Shaping a nanobody against a Phaeobacter carrier domain

A surface that mixes oily side chains with charges and exposed backbone poses a chemical problem: a binder must cover the nonpolar parts without leaving polar groups stripped of water and unpaired. The target here, a carrier domain-containing protein from Phaeobacter, presented such a surface.

Target sequence: MTDHQSIVRDALQGIGLGPERVEAALNGSPIYGVSGLLNSLELVQFVTELGEVTRIDPTEFLSVGESGLNTVVSGISSLCGFLETRMCLPEGV

Starting nanobody (VHH): QLQLVESGGGLVQAGGSLRLSCTASGSTSVMGWFRQGPGKEREFVAVITIRYGFTYYVDSVKGRFTISRDNAKNTLYLQMNSLKSEDTAVYYCAALQPRGDPLETYWGKGTRVTVSS

This is the structural model for those sequences.
Amino acid sequence: MTDHQSIVRDALQGIGLGPERVEAALNGSPIYGVSGLLNSLELVQFVTELGEVTRIDPTEFLSVGESGLNTVVSGISSLCGFLETRMCLPEGV
Amino acid sequence: QLQLVESGGGLVQAGGSLRLSCTASGSTSVMGWFRQGPGKEREFVAVITIRYGFTYYVDSVKGRFTISRDNAKNTLYLQMNSLKSEDTAVYYCAALQPRGDPLETYWGKGTRVTVSS
Repeated sequence: MTDHQSIVRDALQGIGLGPERVEAALNGSPIYGVSGLLNSLELVQFVTELGEVTRIDPTEFLSVGESGLNTVVSGISSLCGFLETRMCLPEGV
Repeated sequence: QLQLVESGGGLVQAGGSLRLSCTASGSTSVMGWFRQGPGKEREFVAVITIRYGFTYYVDSVKGRFTISRDNAKNTLYLQMNSLKSEDTAVYYCAALQPRGDPLETYWGKGTRVTVSS
């Protein structure tokens, strides 16, 4: 069973997000958007890290939304759901 | 700490070109350009990741602006072609350091670009 939350945690930690903000994201705080935890630079670095680990093209995380850069990374639940549908190989195998 | 020095701004006629430069004093993980027009909020223009070279642009500049980096000179560039009056703004270089504590965005002082008709 692939632990998508652990993948997201590692990527957030990998870009240098502090433990309080990492925990907030995992507890459902918005990752990007009006009250989001990341600005546009941090978001790009984050999706690049995710894409490398998951083999997903980073542009797929940056789908067009009403507010600009993306709607997929708005929160932990939508992001983990997206990862589950798009990943070819389980991380635990 | 991390210092960013922009150059290359100036007055240019519509349809013309300019190349902005930004030299960083230390290691960066992501660099980008933002701009602030008169009476407007600072807005995203373009970004490049240093390790993998991924680039992304705001739609209004796609096909006209190109972001690039010279790793040997630790310098970020923005080639701006087919300039329009709407591109008039102060352009800011921005960067992240590799894994910081806390994560922090560093900004240059800005370089003014004025596009006249």

Every structure and binding outcome below was computed, and none was measured. Residues are numbered sequentially along each chain, not by an antibody scheme.

The site centred on a helical stretch of the target bearing L41, E42, V44, Q45 and T48, flanked by the segments from I15 to R21 and from P58 to L69. Each trial was built on and compared with the reference, meaning the best design up to that point, initially the starting nanobody.

1. G32R replaced a glycine just after the binder's CDR1 that only grazed target L41. The G32R variant looked like a worse binder than the reference in the prediction, and was set aside. The arginine's contacts could not be assigned reliably. A long, charged side chain probably fitted poorly so near the target's leucine.

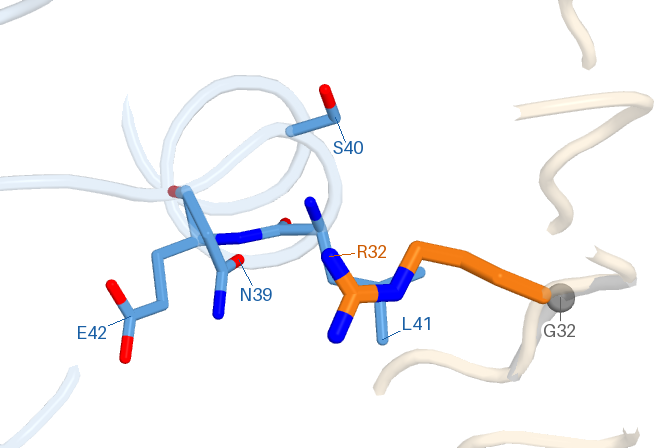
Binder substitution G32R, laid onto the reference pose near target N39, S40, L41 and E42, with the old side chain gray, the new one orange and target residues blue. Only one of the repeated predictions is pictured each time, with dashes for its possible hydrogen bonds; the discussion ignores those that don't recur across predictions.

2. V30H and Y52K changed a CDR1 valine resting on target L41 and Q45 and a CDR2 tyrosine lying against target E52. The variant was dropped, being predicted to bind worse. It had no dependable docked structure. Histidine may have suited the leucine less well than valine did, but the two effects could not be separated.

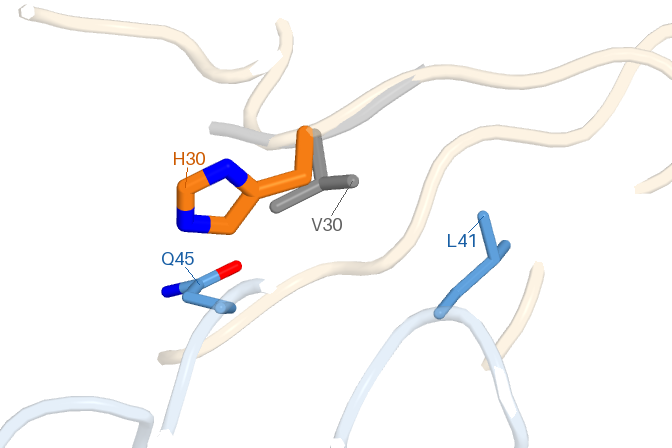
Binder substitution V30H, laid onto the reference pose beside target L41 and Q45.

3. Y56S removed a ring just beyond CDR2 that leaned on target L62. With Y56S, the binder was expected to grip the target worse, so the tyrosine stayed. The variant's placement was uncertain, but serine was probably too small and polar to cover the leucine.

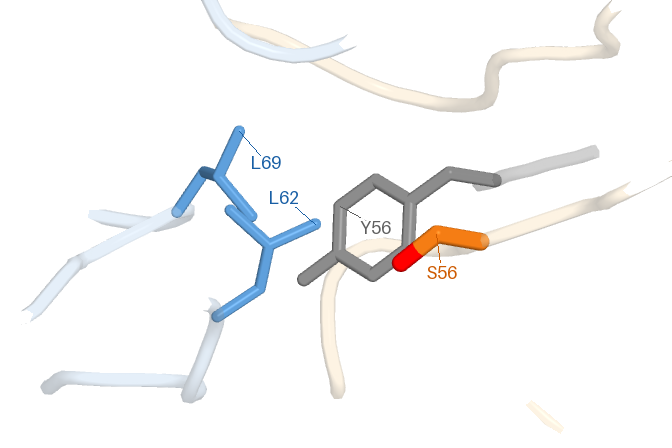
Binder substitution Y56S, with target L62 and L69.

4. S29Y enlarged a CDR1 serine that hydrogen-bonded to target Q45. The modelled variant looked like a worse binder than the reference and was not kept. No trustworthy arrangement emerged. Tyrosine carries its hydroxyl much farther from the backbone, and plausibly could not reproduce the serine's short-range bond.

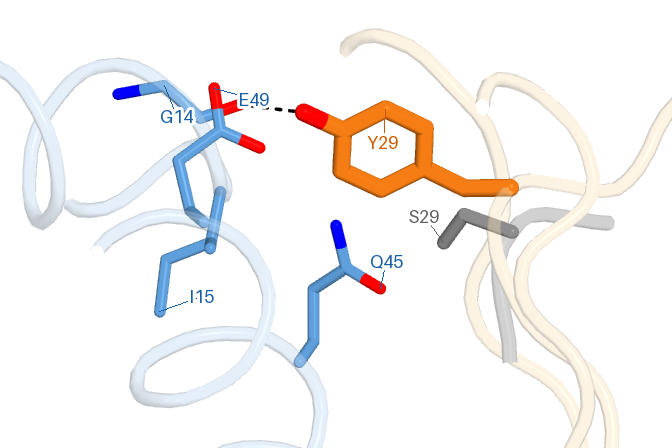
Binder substitution S29Y, with target G14, I15, Q45 and E49.

5. P102D replaced a CDR3 proline that had no lasting contact with the target. The variant was a keeper, predicted to bind far better, and became the reference. D102 formed a salt bridge with target R21, and both lay against target G18 and hydrogen-bonded to its backbone. Nearby, binder D101 gained contact with target P19, and binder L103 with target G16. The carboxylate probably anchored CDR3 by pairing with a positive charge and a backbone NH together.

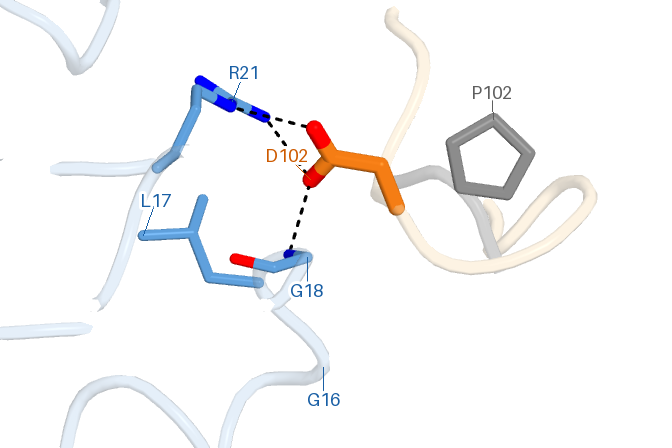
Binder substitution P102D, with target G16, L17, G18 and R21.

6. F54S and L103W altered both flanks of the interface. Binder F54, at the end of CDR2, had nestled among target V44, P58, T59 and L62, while L103 in CDR3 had covered target I15, G16 and L17. With both substitutions, the computed grip was far worse, and the reference stood. The complex could not be modelled with confidence. Lost packing at one flank and crowding at the other were both plausible causes.

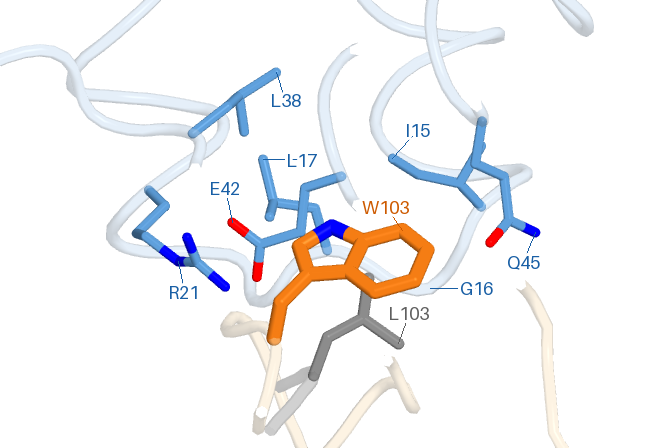
Binder substitution L103W, laid onto the reference pose among target I15, G16, L17, R21, L38, E42 and Q45.

7. Y52S trimmed the CDR2 tyrosine, which lay on target T48 and E52 and hydrogen-bonded to target E49. In the prediction, the Y52S variant looked like a better binder, and it became the reference. The serine only brushed target T48 and E52, but binder R51 gained a salt bridge with that glutamate. Binder F34 also picked up target S40, and binder L96 target Q45. Removing the ring may have let these other residues settle more closely.

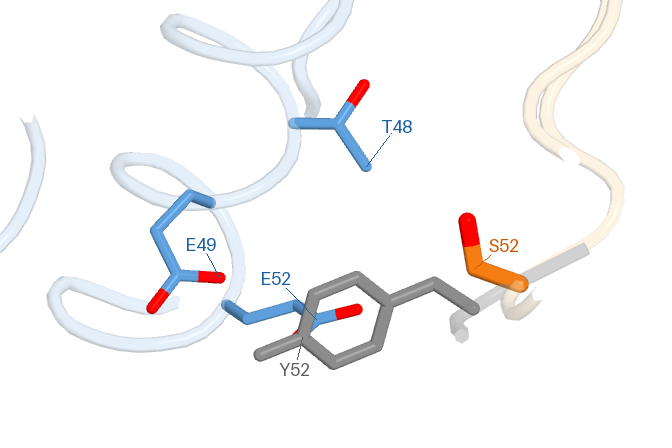
Binder substitution Y52S, with target T48, E49 and E52.

8. R51Y and D102E changed the binder's salt-bridge partners for target E52 and R21, respectively; D102 also held target G18. The prediction was no gain and no loss, and the reference was retained. Y51 made no consistent contact, and binder D101 left target P19, but E102 kept the bridge to R21 and the bond to the G18 backbone. Unless opposing effects cancelled, either acid could serve at 102 and the R51 bridge added little.

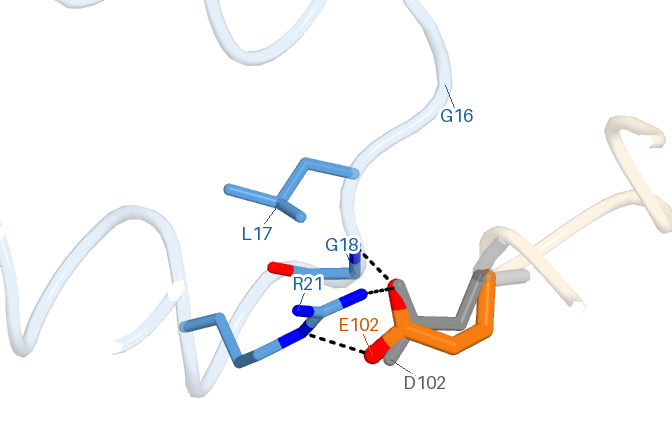
Binder substitution D102E, with target G16, L17, G18 and R21.

9. F54S and L103N put polar residues in place of the phenylalanine on target V44, P58, T59 and L62 and the leucine on target I15, G16 and L17. With this pair, the binder was predicted to grip far worse, and neither was kept. S54 only skimmed target E52, while N103 touched target G16 and hydrogen-bonded to the backbone of I15 and G16. The binder shifted, making some new contacts but losing those of its S29, F44 and R51 with target Q45, L69 and E52. The new hydrogen bonds apparently did not repay the lost nonpolar packing.

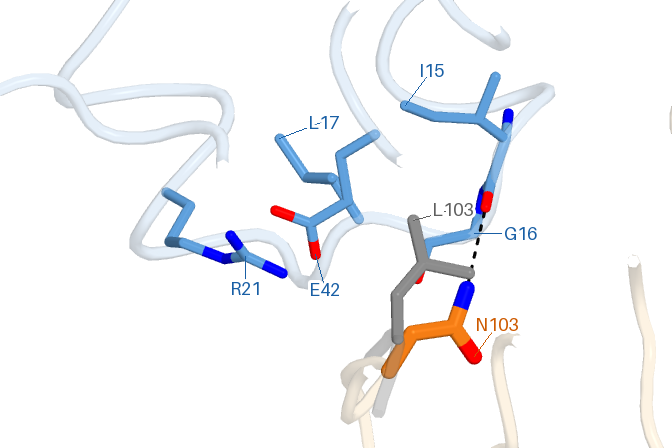
Binder substitution L103N, with target I15, G16, L17, R21 and E42.

10. A95Y enlarged an alanine at the base of CDR3 that scarcely reached target L41. The modelled A95Y variant looked like a worse binder than the reference and was discarded. Tyrosine engaged L41 no more than alanine had. Binder F44 exchanged target L69 for S40, and binder Y56 lost target V64 and L69, suggesting that the added bulk disturbed packing elsewhere.

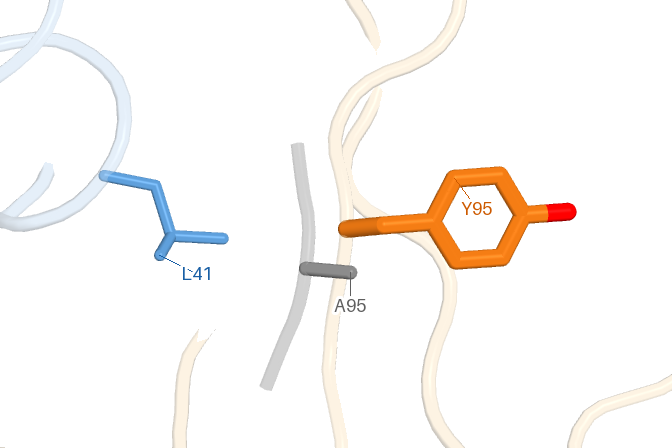
Binder substitution A95Y, with target L41.

11. L103D placed a charge where the CDR3 leucine had covered target I15, G16 and L17. The variant was dropped, with far worse predicted binding. D103 still touched L17 and formed a salt bridge with target R21, but binder D59, L96 and D101 lost their respective contacts with target V64, Q45 and P19. Another acid for an arginine already paired with binder D102 was probably a poor trade for hydrophobic cover.

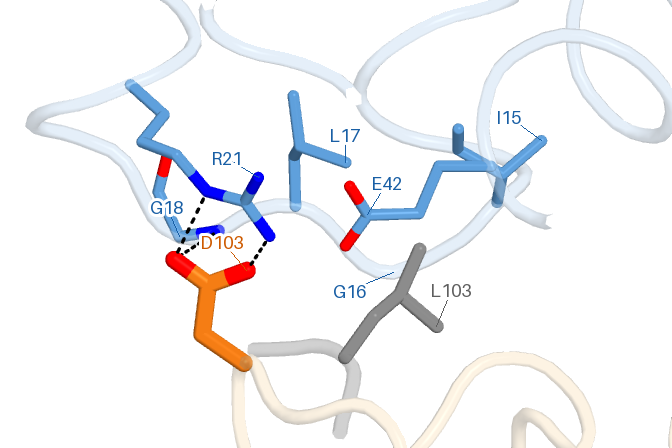
Binder substitution L103D, with target I15, G16, L17, G18, R21 and E42.

12. Y56F and P98N took the hydroxyl from a ring lying across target T59, L62, V64 and L69, and replaced a CDR3 proline with no regular target contact. With both, the binder was expected to grip better, and it became the reference. F56 kept the same partners, N98 lightly touched target I15 and G16, and binder D101 lost target P19. These contacts did not explain the gain. A less polar ring or a freer loop might have helped, but neither substitution was tested alone.

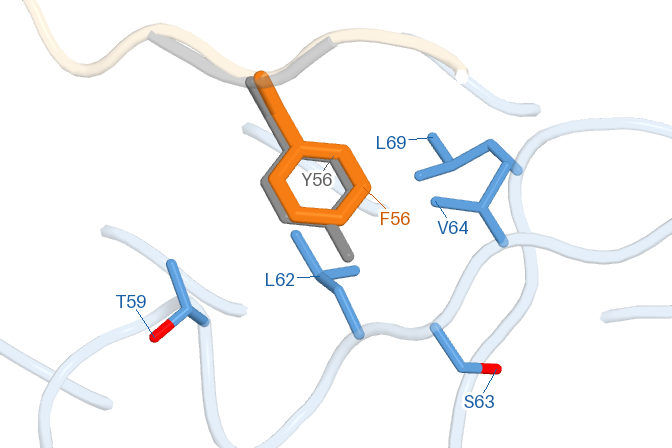
Binder substitution Y56F, with target T59, L62, S63, V64 and L69.

13. F54S, now on its own, removed the ring seated among target V44, P58, T59 and L62. The variant looked like a far worse binder in the prediction, so F54 stayed. S54 hydrogen-bonded to target E52 instead. Binder F44 and F56 traded target L69 and V64 for V44 and P58, and binder S29 lost its bond to target Q45. The phenylalanine thus seemed both to fill a hydrophobic patch and to hold other contacts in register.

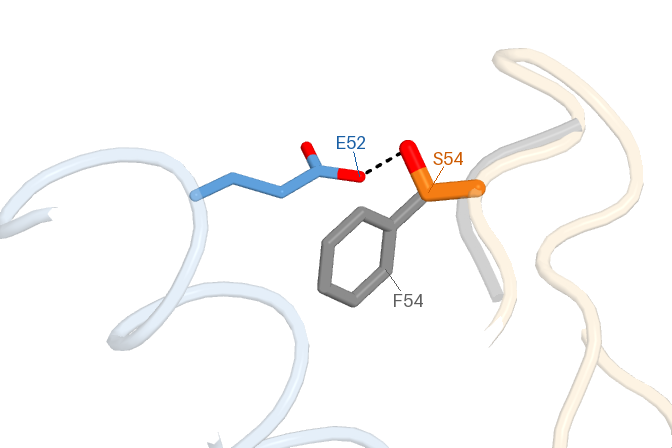
Binder substitution F54S near target E52, with the reference binder laid onto the variant's pose.

14. S52T added a methyl group to the CDR2 serine, which just reached target T48. Computed binding showed no real gain or loss, and serine was retained. The threonine made only glancing contact with target E52. This position apparently lay at the rim, where either small polar residue fitted.

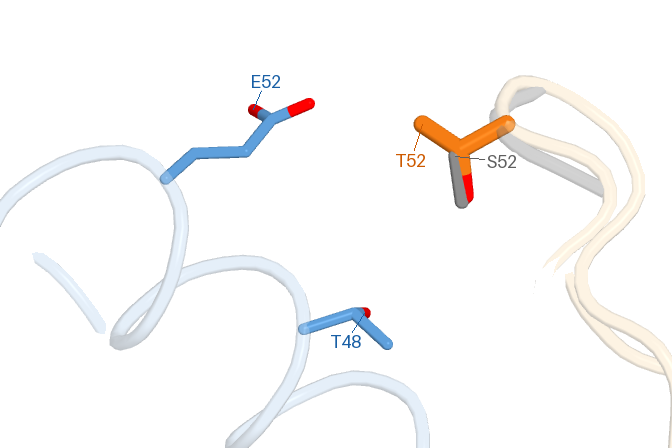
Binder substitution S52T, with target T48 and E52.

15. N98P and D102P returned both prolines to CDR3. N98 had grazed target I15 and G16, while D102 had held target G18 and R21. With the prolines, the predicted grip was far worse, and the reference stood. Neither made a stable contact, and binder L103 stopped packing against target G16. Losing the carboxylate probably explained much of this, since trial 5 had isolated its effect, although N98P may have contributed.

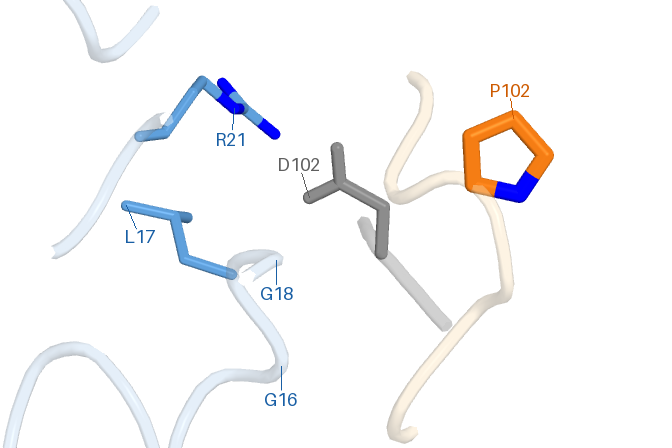
Binder substitution D102P, with target G16, L17, G18 and R21.

16. L96Y and D101H changed a CDR3 leucine pressed against target L41, E42 and Q45 and an aspartate at the fringe of target G16, G18 and P19. The modelled variant looked like a far worse binder than the reference and was set aside. Its position on the target was unresolved. Tyrosine may have been too large against the helix, but an effect of the histidine could not be excluded.

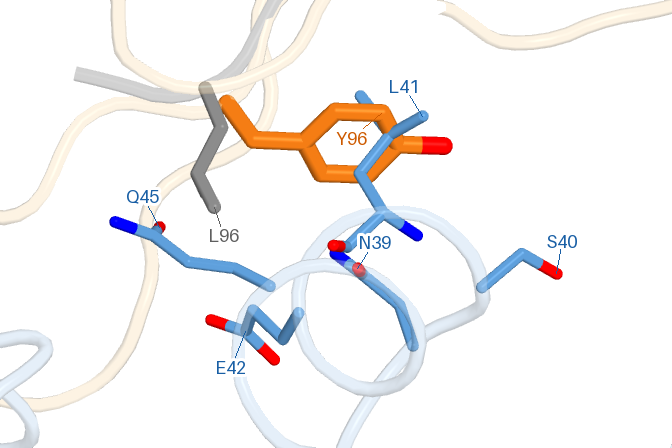
Binder substitution L96Y, laid onto the reference pose beside target N39, S40, L41, E42 and Q45.

17. L103W, this time alone, enlarged the leucine that touched target I15, G16, L17 and E42 and shared a backbone-to-backbone hydrogen bond with G16. The variant was dropped, as it was predicted to bind far worse. W103 lay against target I15, L17, E42 and Q45 and hydrogen-bonded to the I15 backbone, but both links to G16 were gone. The broad, rigid ring probably could not follow this loop as leucine did, so shape appeared to matter as well as hydrophobicity.

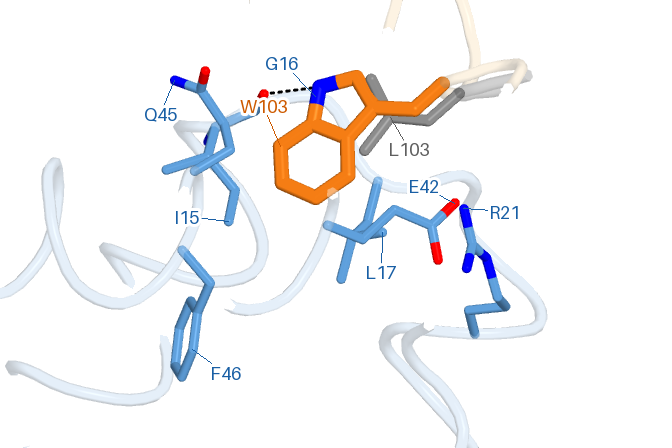
Binder substitution L103W, with target I15, G16, L17, R21, E42, Q45 and F46.

18. F54I and L103N replaced the ring on target V44, P58, T59 and L62 and the leucine on target I15, G16, L17 and E42. With these substitutions, the binder was expected to grip far worse, and neither was carried forward. I54 merely brushed target T48, while N103 touched target G16 and hydrogen-bonded to E42 and the I15 backbone. Binder S52 gained a bond to target E52, and binder F56 traded target V64 for V44 and P58. Isoleucine seemed unable to fill the ring's place, though its share of the loss was not isolated.

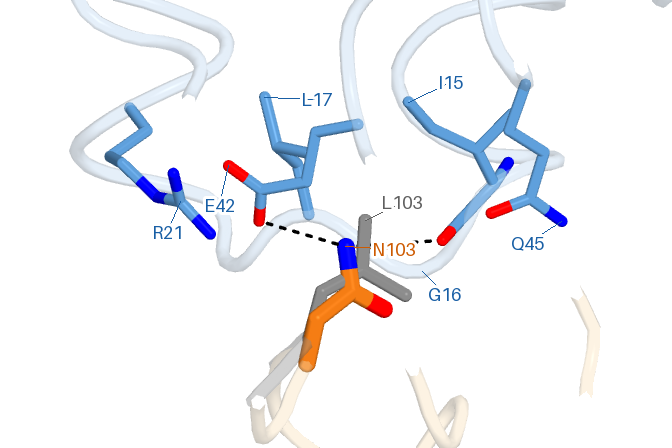
Binder substitution L103N, with target I15, G16, L17, R21, E42 and Q45.

The best design overall was the variant from trial 12, carrying Y52S, Y56F, P98N and P102D. Its interface was modelled with confidence, and it was predicted to bind far better than the starting nanobody.

Final sequence: QLQLVESGGGLVQAGGSLRLSCTASGSTSVMGWFRQGPGKEREFVAVITIRSGFTFYVDSVKGRFTISRDNAKNTLYLQMNSLKSEDTAVYYCAALQNRGDDLETYWGKGTRVTVSS

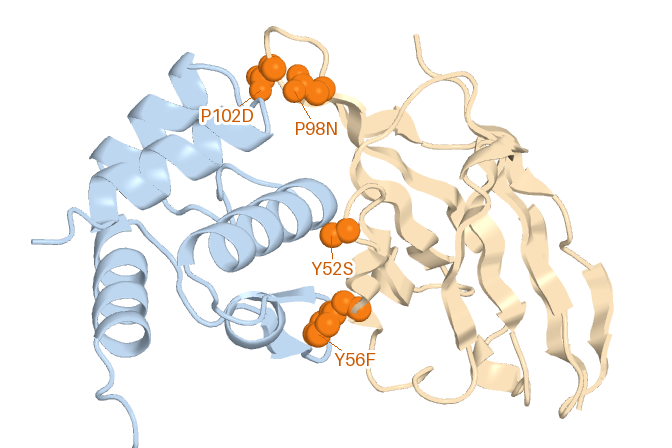
The whole final complex, with the target pale blue, the binder pale orange and the side chains that differ from the start as orange spheres.

The predictions favored well-fitted hydrophobic side chains with an acidic anchor beside them. Binder V30, F34, V47 and L96 covered the target helix around L41 and V44. On one flank, the target patch around L62 favored phenylalanine at binder position 54 and an aromatic ring at 56. On the other, leucine at 103 suited target I15 to L17, and a carboxylate at 102 paired with target R21 and the G18 backbone. Binder S29 and T105 added hydrogen bonds to target Q45 and N39, and position 52 did best with serine or threonine.

The predictions argued against extra bulk at binder positions 29, 32 and 95, serine at 54 or 56, proline at 102, and aspartate or tryptophan at 103. Histidine at 30 and tyrosine at 96 were also suspect, though each was tried only in a pair. Above all, they disfavored giving up the close packing of F54 or L103 for an extra hydrogen bond or salt bridge.